The binder covered a patch of beta strands and adjoining loops on a PaaI family thioesterase from Microbacteriaceae, a surface bearing histidine, tyrosine and aliphatic side chains with basic residues at its edge. The binder was a helical minibinder of 68 residues that faced this patch with its second and third helices. All structures and effects on binding described here were estimates from a structure prediction model, and none was measured.

Target sequence (possibly one domain of the protein): MGDGNNDGLTPRERVDHQVAHDITVQWLGIEFIEVDEHHVRARMPIRDEMRNGFGIVHGGFPYLLGDTAFAFSGTAAGAPMVTHHASTTYTAPACGAYLEAEARVHHRYGRYVICNVDVFDEDGSTVVHQSMHGVVSKKVATTENASAVIGGVGANGVPDVGTRDA

Starting binder sequence: MTLAEKALEILDRYIGDDEEIDAEDRESLRRLFRYLAENEPDAYFDENGDLSPAGEARLASIVDAFKQ

This is the structural model for those sequences.
Amino acid sequence: MGDGNNDGLTPRERVDHQVAHDITVQWLGIEFIEVDEHHVRARMPIRDEMRNGFGIVHGGFPYLLGDTAFAFSGTAAGAPMVTHHASTTYTAPACGAYLEAEARVHHRYGRYVICNVDVFDEDGSTVVHQSMHGVVSKKVATTENASAVIGGVGANGVPDVGTRDA
Amino acid sequence: MTLAEKALEILDRYIGDDEEIDAEDRESLRRLFRYLAENEPDAYFDENGDLSPAGEARLASIVDAFKQ
């Protein structure tokens, strides 16, 4: 038995397929450094556009990277999910050239997943801790197809507007 | 009665005979809410150990998530 998954895809292949259609991930330059069924590690460059008037990275960007790592942990497992609850603690300003987020499944209760996420900067300082809760919906995959149509583009490949996978 | 036992009683009463929650999902919800009650009691219960209004809203949201 290879990977033993009925869809025939590895966790990395599932992540790569979703990245190909994720304009936000591509726009921000988010890369998935480590991927397996229970864990992902993502890296995002820090860009000047992310800084506030004090030169500090706006807290929304560490949050978004952590949320992205969380979402893709479900994708890697073959169980795409939607965020249901997030608890975020900001522990330090982000410094350096990039941020990394590490998402690791903590508990699973059927379709409800609780994941611990840490976001840290280039120096290894923790910027954000998150407890992220997601739900694998029985209809998430079919909802993706419906969402792709809403922007006026058919489901023939790359959507042109407002398409996101969570 | 422990807080966990009270939480499970509240959940079972809330779900009742809801046909959209099958037996597997009911068991998952019981394990989940037990965990939440034990680890985040202030998010769900007031000082008297009763489900707070915020706790009711959170419970409803979780149960609704299992119906999606």

Each variant was made from the running best, initially the starting design, and all mutations were in the binder.

The first variant combined arginine 13 to alanine, proline 41 to glycine and glutamate 56 to lysine, at positions without steady target contact. Predicted affinity was similar to that of the running best, which was retained. The replacements also stayed clear of the target, presumably explaining the tolerance, although binder Ser28 and Arg58 picked up contacts.

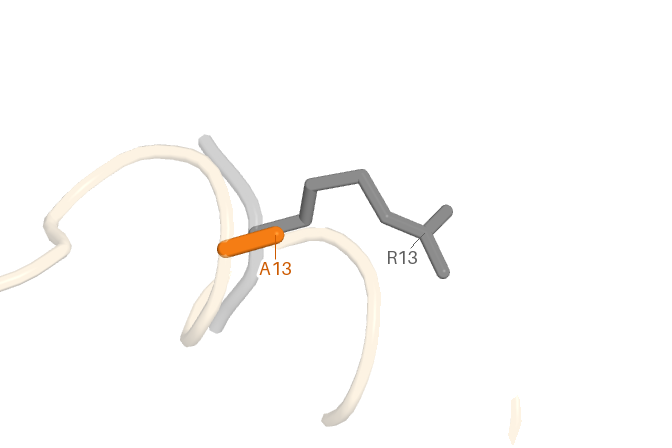
Arginine 13 to alanine, with the old side chain gray and the new one orange; target residues, blue in the close-ups, are too distant to appear here. These views use one predicted model apiece and draw its polar contacts as dashes; the text counts only contacts that most of the models share.

Leucine 36 to alanine shortened a helix 2 residue that only grazed target His133. Per the model, this probably lowered affinity. Alanine made no steady contact, and binder Tyr35 lost its packing on target Ile114, although binder Ile62 gained packing on target His84. The leucine may have supported neighbouring interface residues.

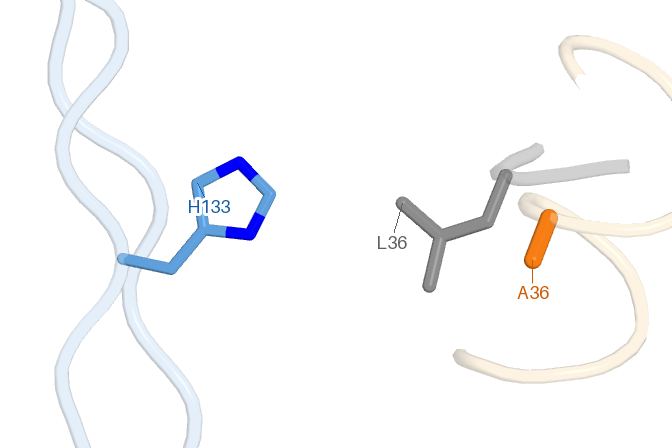
Leucine 36 to alanine, with target His133.

Serine 28 to methionine, leucine 32 to lysine and tyrosine 35 to aspartate were combined along helix 2. The serine had lightly touched target Tyr109 and Gly110, the leucine had packed on Tyr109 and Tyr112, and the tyrosine on His107, Tyr109 and Ile114. The set was a predicted loss for binding, and the binder could not be placed reliably. Charges on a largely nonpolar face may have been costly, but the individual effects were not separated.

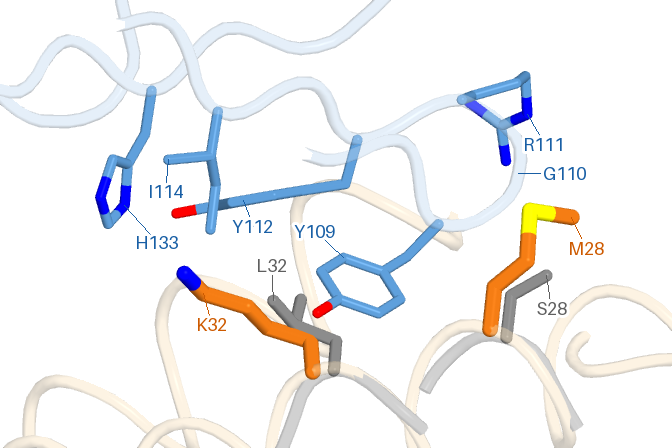
Serine 28 to methionine and leucine 32 to lysine, laid onto the earlier pose, with target Tyr109, Gly110 and Tyr112.

Serine 28 to isoleucine was joined by arginine 31 to methionine and arginine 58 to lysine. The serine had brushed target Tyr109 and Gly110, while the arginines had respectively packed on target Tyr109 and grazed His85. Computed affinity fell far below that of the running best. With no dependable model of the complex, the cause remained open; a branched side chain at 28 may have crowded the target loop.

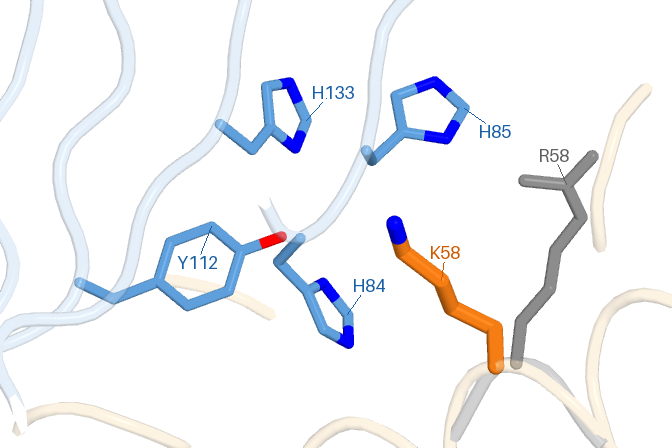
Arginine 58 to lysine, laid onto the earlier pose, with target His84, His85, Tyr112 and His133.

Leucine 32 to methionine, tyrosine 35 to leucine and alanine 65 to tryptophan altered both contacting helices. The first two positions had covered the target's Tyr109 region, and the alanine had rested on target Val135. According to the model, the combination probably lowered affinity sharply. The binding arrangement became uncertain. Tryptophan may have been too bulky, though either other mutation could have contributed.

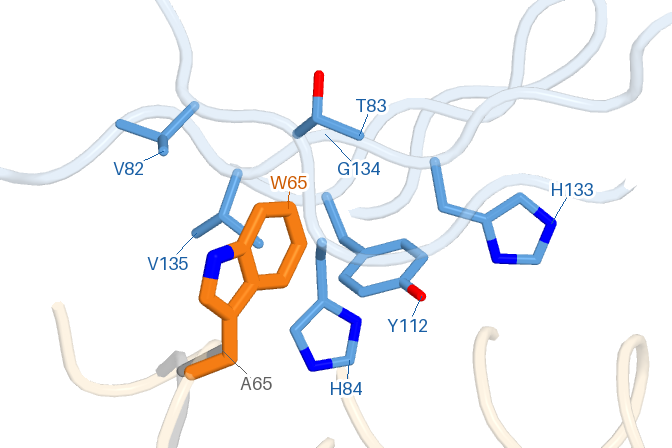
Alanine 65 to tryptophan, laid onto the earlier pose, with target Val82, His84 and Val135.

Leucine 29 to methionine, arginine 31 to glutamine and alanine 65 to valine came next. The leucine had lacked steady contact, the arginine had lain against target Tyr109, and the alanine against Val135. The combination was a predicted gain for binding and became the running best. Binder Met29 stayed off the target, Gln31 preserved the Tyr109 packing, and Val65 reached target His84 as well as Val135. This wider nonpolar contact was a plausible explanation, but no mutation was isolated.

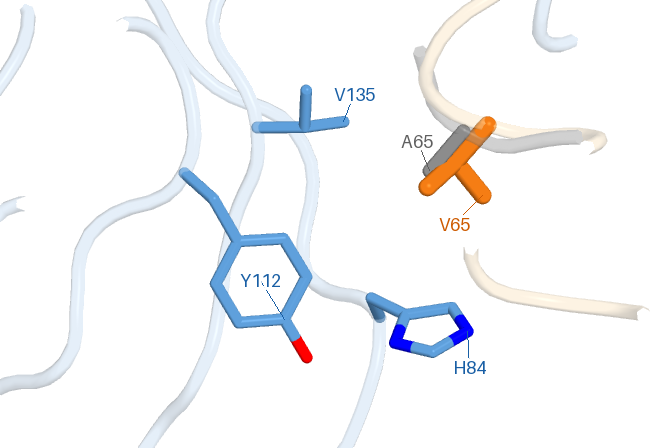
Alanine 65 to valine, with the old binder laid onto the new pose, beside target His84, Tyr112 and Val135.

Leucine 36 to isoleucine changed the branching of the residue that grazed target His133. Modelled affinity was lower than for the running best. Isoleucine made no steady target contact. As alanine had also fared worse, the position seemed to need leucine's shape, beyond nonpolar character alone.

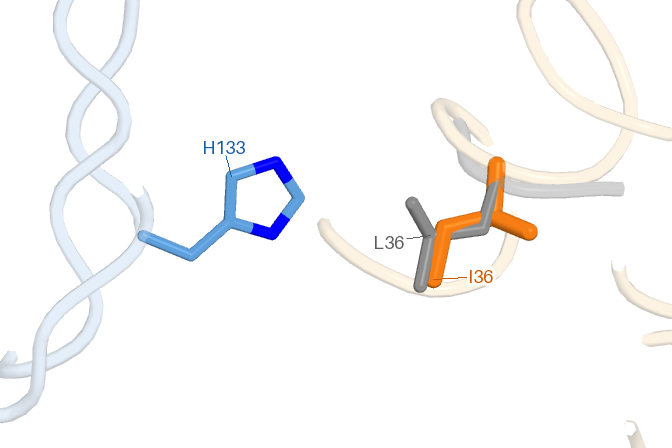
Leucine 36 to isoleucine, with target His133.

Aspartate 25 to tyrosine replaced a helix 2 residue that formed salt bridges with target Arg111 and Lys138. The model indicated that this probably reduced affinity. Tyrosine found no steady partner, and the backbone hydrogen bond to target Arg111 moved from binder Phe66 to Val65. The basic edge of the site evidently favored a negative charge here.

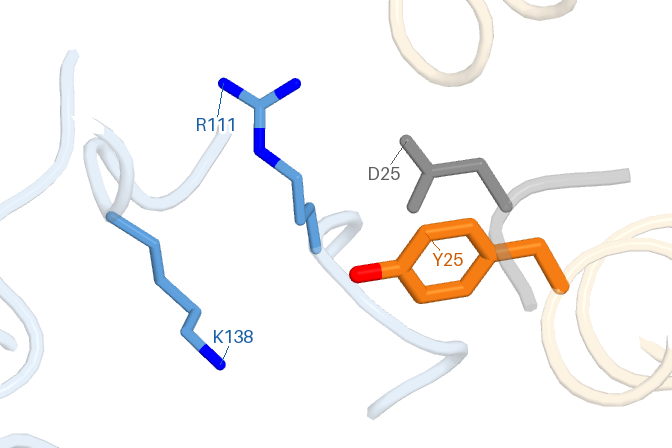
Aspartate 25 to tyrosine, with target Arg111 and Lys138.

Tyrosine 35 to asparagine removed the ring that packed on target His107, Tyr109 and Ile114. It was predicted to be binding-neutral and was not carried forward. Asparagine packed on and hydrogen-bonded to target Tyr109, and the binder shifted, with its Arg58 replacing Ser61 as the hydrogen-bond partner of target His84. New polar contacts may have offset the lost packing.

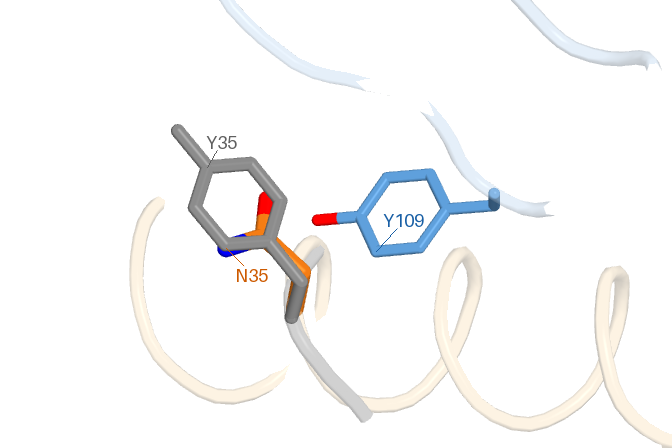
Tyrosine 35 to asparagine, with the old binder laid onto the new pose, beside target Tyr109.

Leucine 32 to methionine was then made alone, at the position packed against target Tyr109 and Tyr112. Predicted affinity was far lower than for the running best. Methionine retained only the Tyr112 contact, and the binder moved on the target. A flexible, unbranched chain perhaps held this central position less firmly.

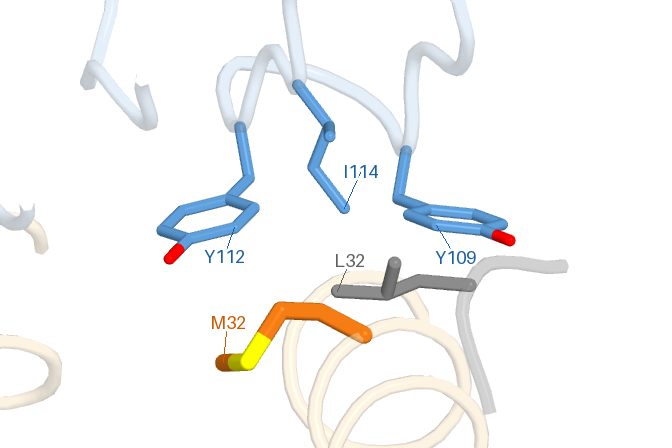
Leucine 32 to methionine, with target Tyr109, Tyr112 and Ile114.

Serine 61 to aspartate changed a helix 3 residue hydrogen-bonded to target His84. Per the model, affinity probably decreased. Aspartate made only glancing contact with the histidine, suggesting that the small hydroxyl suited this spot better than a carboxylate.

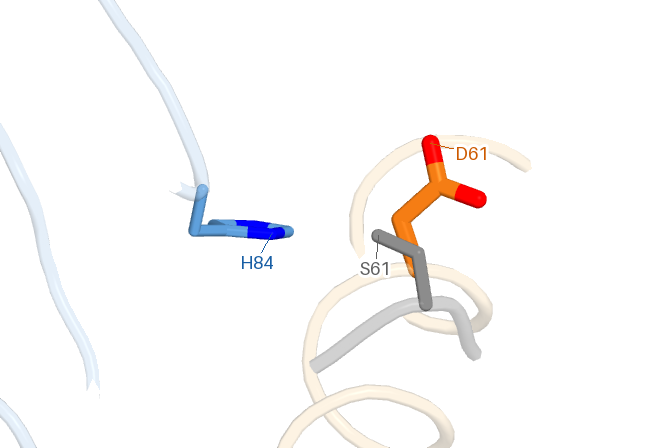
Serine 61 to aspartate, with target His84.

Aspartate 22 to glutamate lengthened a loop residue that formed a salt bridge with target Lys138. The mutation was computed to be binding-neutral and was not kept. Glutamate scarcely reached the lysine, so this peripheral pairing probably contributed little, or the retained charge sufficed.

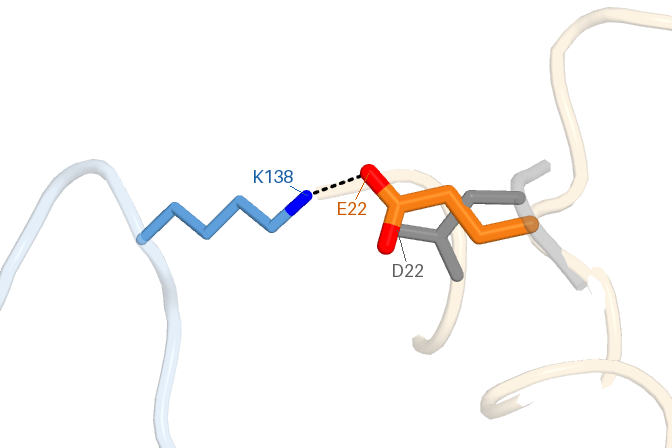
Aspartate 22 to glutamate, with target Lys138.

Valine 65 to glutamate introduced a charge where the binder packed on target His84 and Val135. Expected affinity was below that of the running best. Both contacts persisted, and binder Arg58 gained hydrogen bonds to target Tyr112 and His133, so the contacts alone did not explain the decline. Partial burial of a carboxylate beside valine may have been responsible.

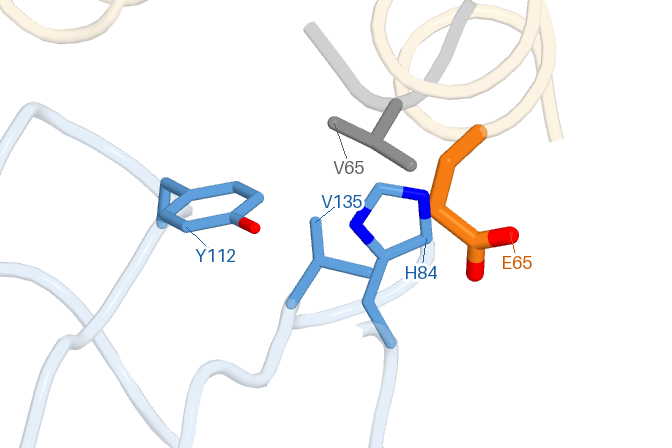
Valine 65 to glutamate, with target His84, Tyr112 and Val135.

Leucine 36 to methionine, isoleucine 62 to arginine and valine 65 to isoleucine were applied together. The leucine had grazed target His133, the isoleucine had grazed His84 and Tyr112, and the valine had packed on His84 and Val135. In the model, the set probably lowered affinity by a large margin. Yet contacts increased: binder Met36 packed on target His133, Arg62 packed on target His84 and hydrogen-bonded to His133, and Ile65 added target Tyr112. Crowding or burial of the arginine's charge could have outweighed these additions.

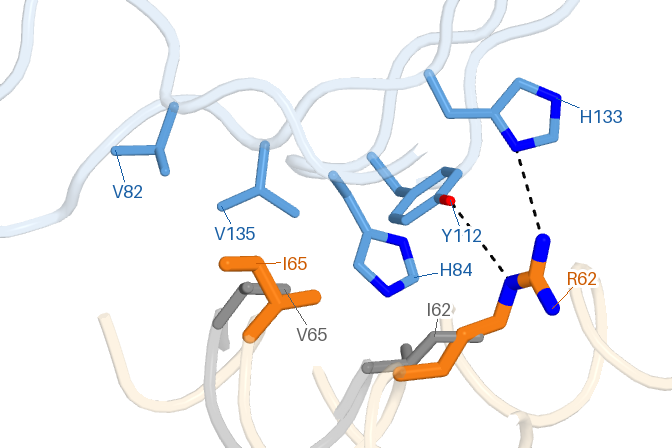
Valine 65 to isoleucine and isoleucine 62 to arginine, with target His84, Tyr112, His133 and Val135.

Tyrosine 35 to isoleucine, valine 65 to tyrosine and glutamine 68 to glutamate followed. The tyrosine had packed on target His107, Tyr109 and Ile114, the valine on His84 and Val135, and the terminal glutamine had brushed Arg111, Ser137 and Lys138. This was a large predicted loss for binding, with no trustworthy placement of the binder. Like the tryptophan variant, it paired an aromatic residue at 65 with an aliphatic one at 35, so either could have been at fault.

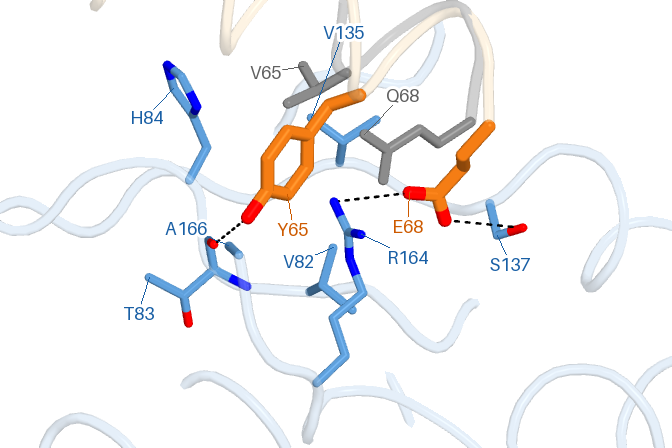
Valine 65 to tyrosine and glutamine 68 to glutamate, with target His84, Val135 and Ser137.

Isoleucine 62 to leucine reshaped a helix 3 residue that only lightly touched target His84 and Tyr112. Computed affinity was higher, and the variant became the running best. Leucine packed against both rings. Moving the branch outward probably improved the fit without adding volume or charge.

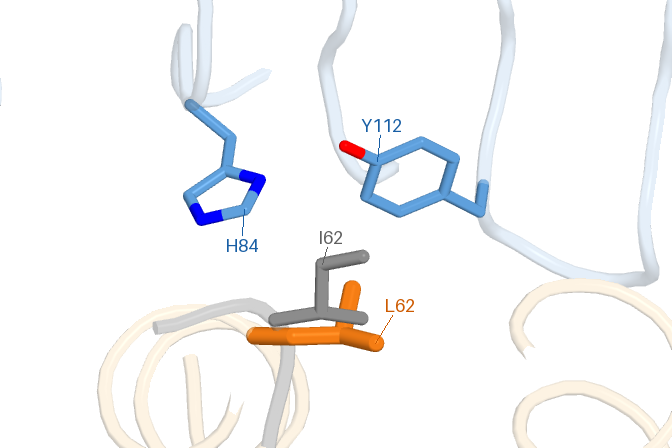
Isoleucine 62 to leucine, with target His84 and Tyr112.

Leucine 32 to tyrosine placed a ring where the binder packed on target Tyr109 and Tyr112. Per the model, this probably boosted affinity, and it was carried forward. The tyrosine left Tyr109, packed on target Tyr112, Ile114 and His133, and hydrogen-bonded to Tyr112 and His133. Binder Ser28 gained hydrogen bonds to the backbone of target Tyr109 and Arg111, and binder Arg58 to target His85. A rigid ring with a polar tip apparently supplied anchoring that methionine could not.

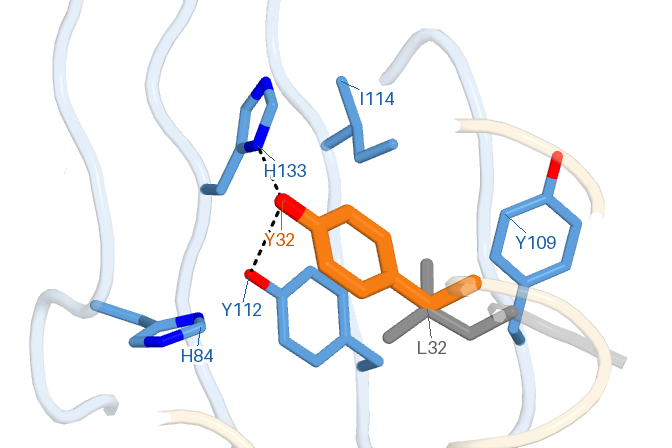
Leucine 32 to tyrosine, with target Tyr109, Tyr112, Ile114 and His133.

Glutamine 31 to arginine and tyrosine 32 to leucine, both reversions, were combined with tyrosine 35 to histidine. The glutamine had packed on target Tyr109, binder Tyr32 had engaged target Tyr112, Ile114 and His133, and binder Tyr35 had covered target His107, Tyr109 and Ile114. The result was a large predicted loss for binding. Arginine kept the Tyr109 contact and histidine hydrogen-bonded to that residue, but the binder shifted, the mutated positions no longer reached Ile114, and the hydrogen bonds from binder positions 28, 32 and 58 disappeared. Removing Tyr32 likely contributed, given its benefit alone.

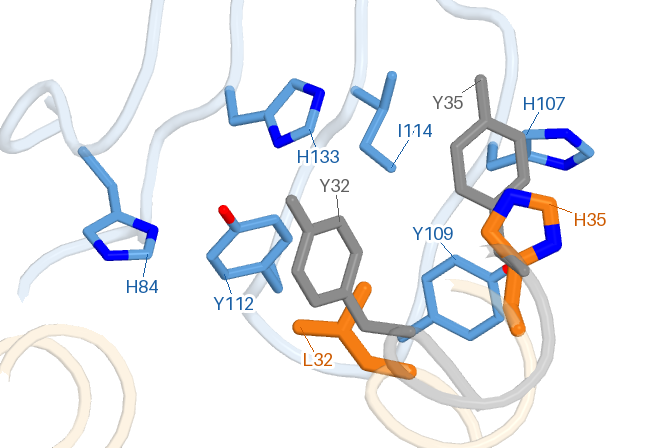
Tyrosine 32 to leucine and tyrosine 35 to histidine, with target His107, Tyr109, Tyr112, Ile114 and His133.

The best design overall carried leucine 29 to methionine, arginine 31 to glutamine, leucine 32 to tyrosine, isoleucine 62 to leucine and alanine 65 to valine. Its predicted binding was far better than that of the starting design, and its interface was modelled with confidence.

Final binder sequence: MTLAEKALEILDRYIGDDEEIDAEDRESMRQYFRYLAENEPDAYFDENGDLSPAGEARLASLVDVFKQ

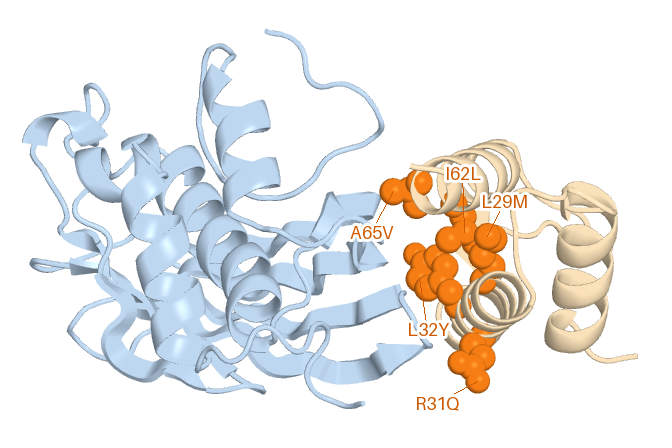
The final complex, with the target pale blue, the binder pale orange and side chains differing from the start as orange spheres.

The predictions favored a closely fitted aromatic and aliphatic core. On binder helix 2, this meant tyrosine at 32 against target Tyr112, Ile114 and His133, with leucine at 36. Tyrosine at 35 covered target His107, Tyr109 and Ile114, although asparagine was tolerated. On helix 3, leucine at 62 suited target His84 and Tyr112, while valine at 65 and the unvaried Phe66 covered target Val135. Around this core, the favored design had aspartate at 25 facing target Arg111 and Lys138, serine at 28 against the target loop backbone, serine at 61 beside target His84, and arginine at 58 beside target His85.

The predictions disfavored methionine at 32, alanine or isoleucine at 36, tyrosine at 25, and acidic residues at 61 or 65. Large rings at 65, larger residues at 28 and positive charges at 32 or 62 were also suspect, though they appeared only alongside other mutations.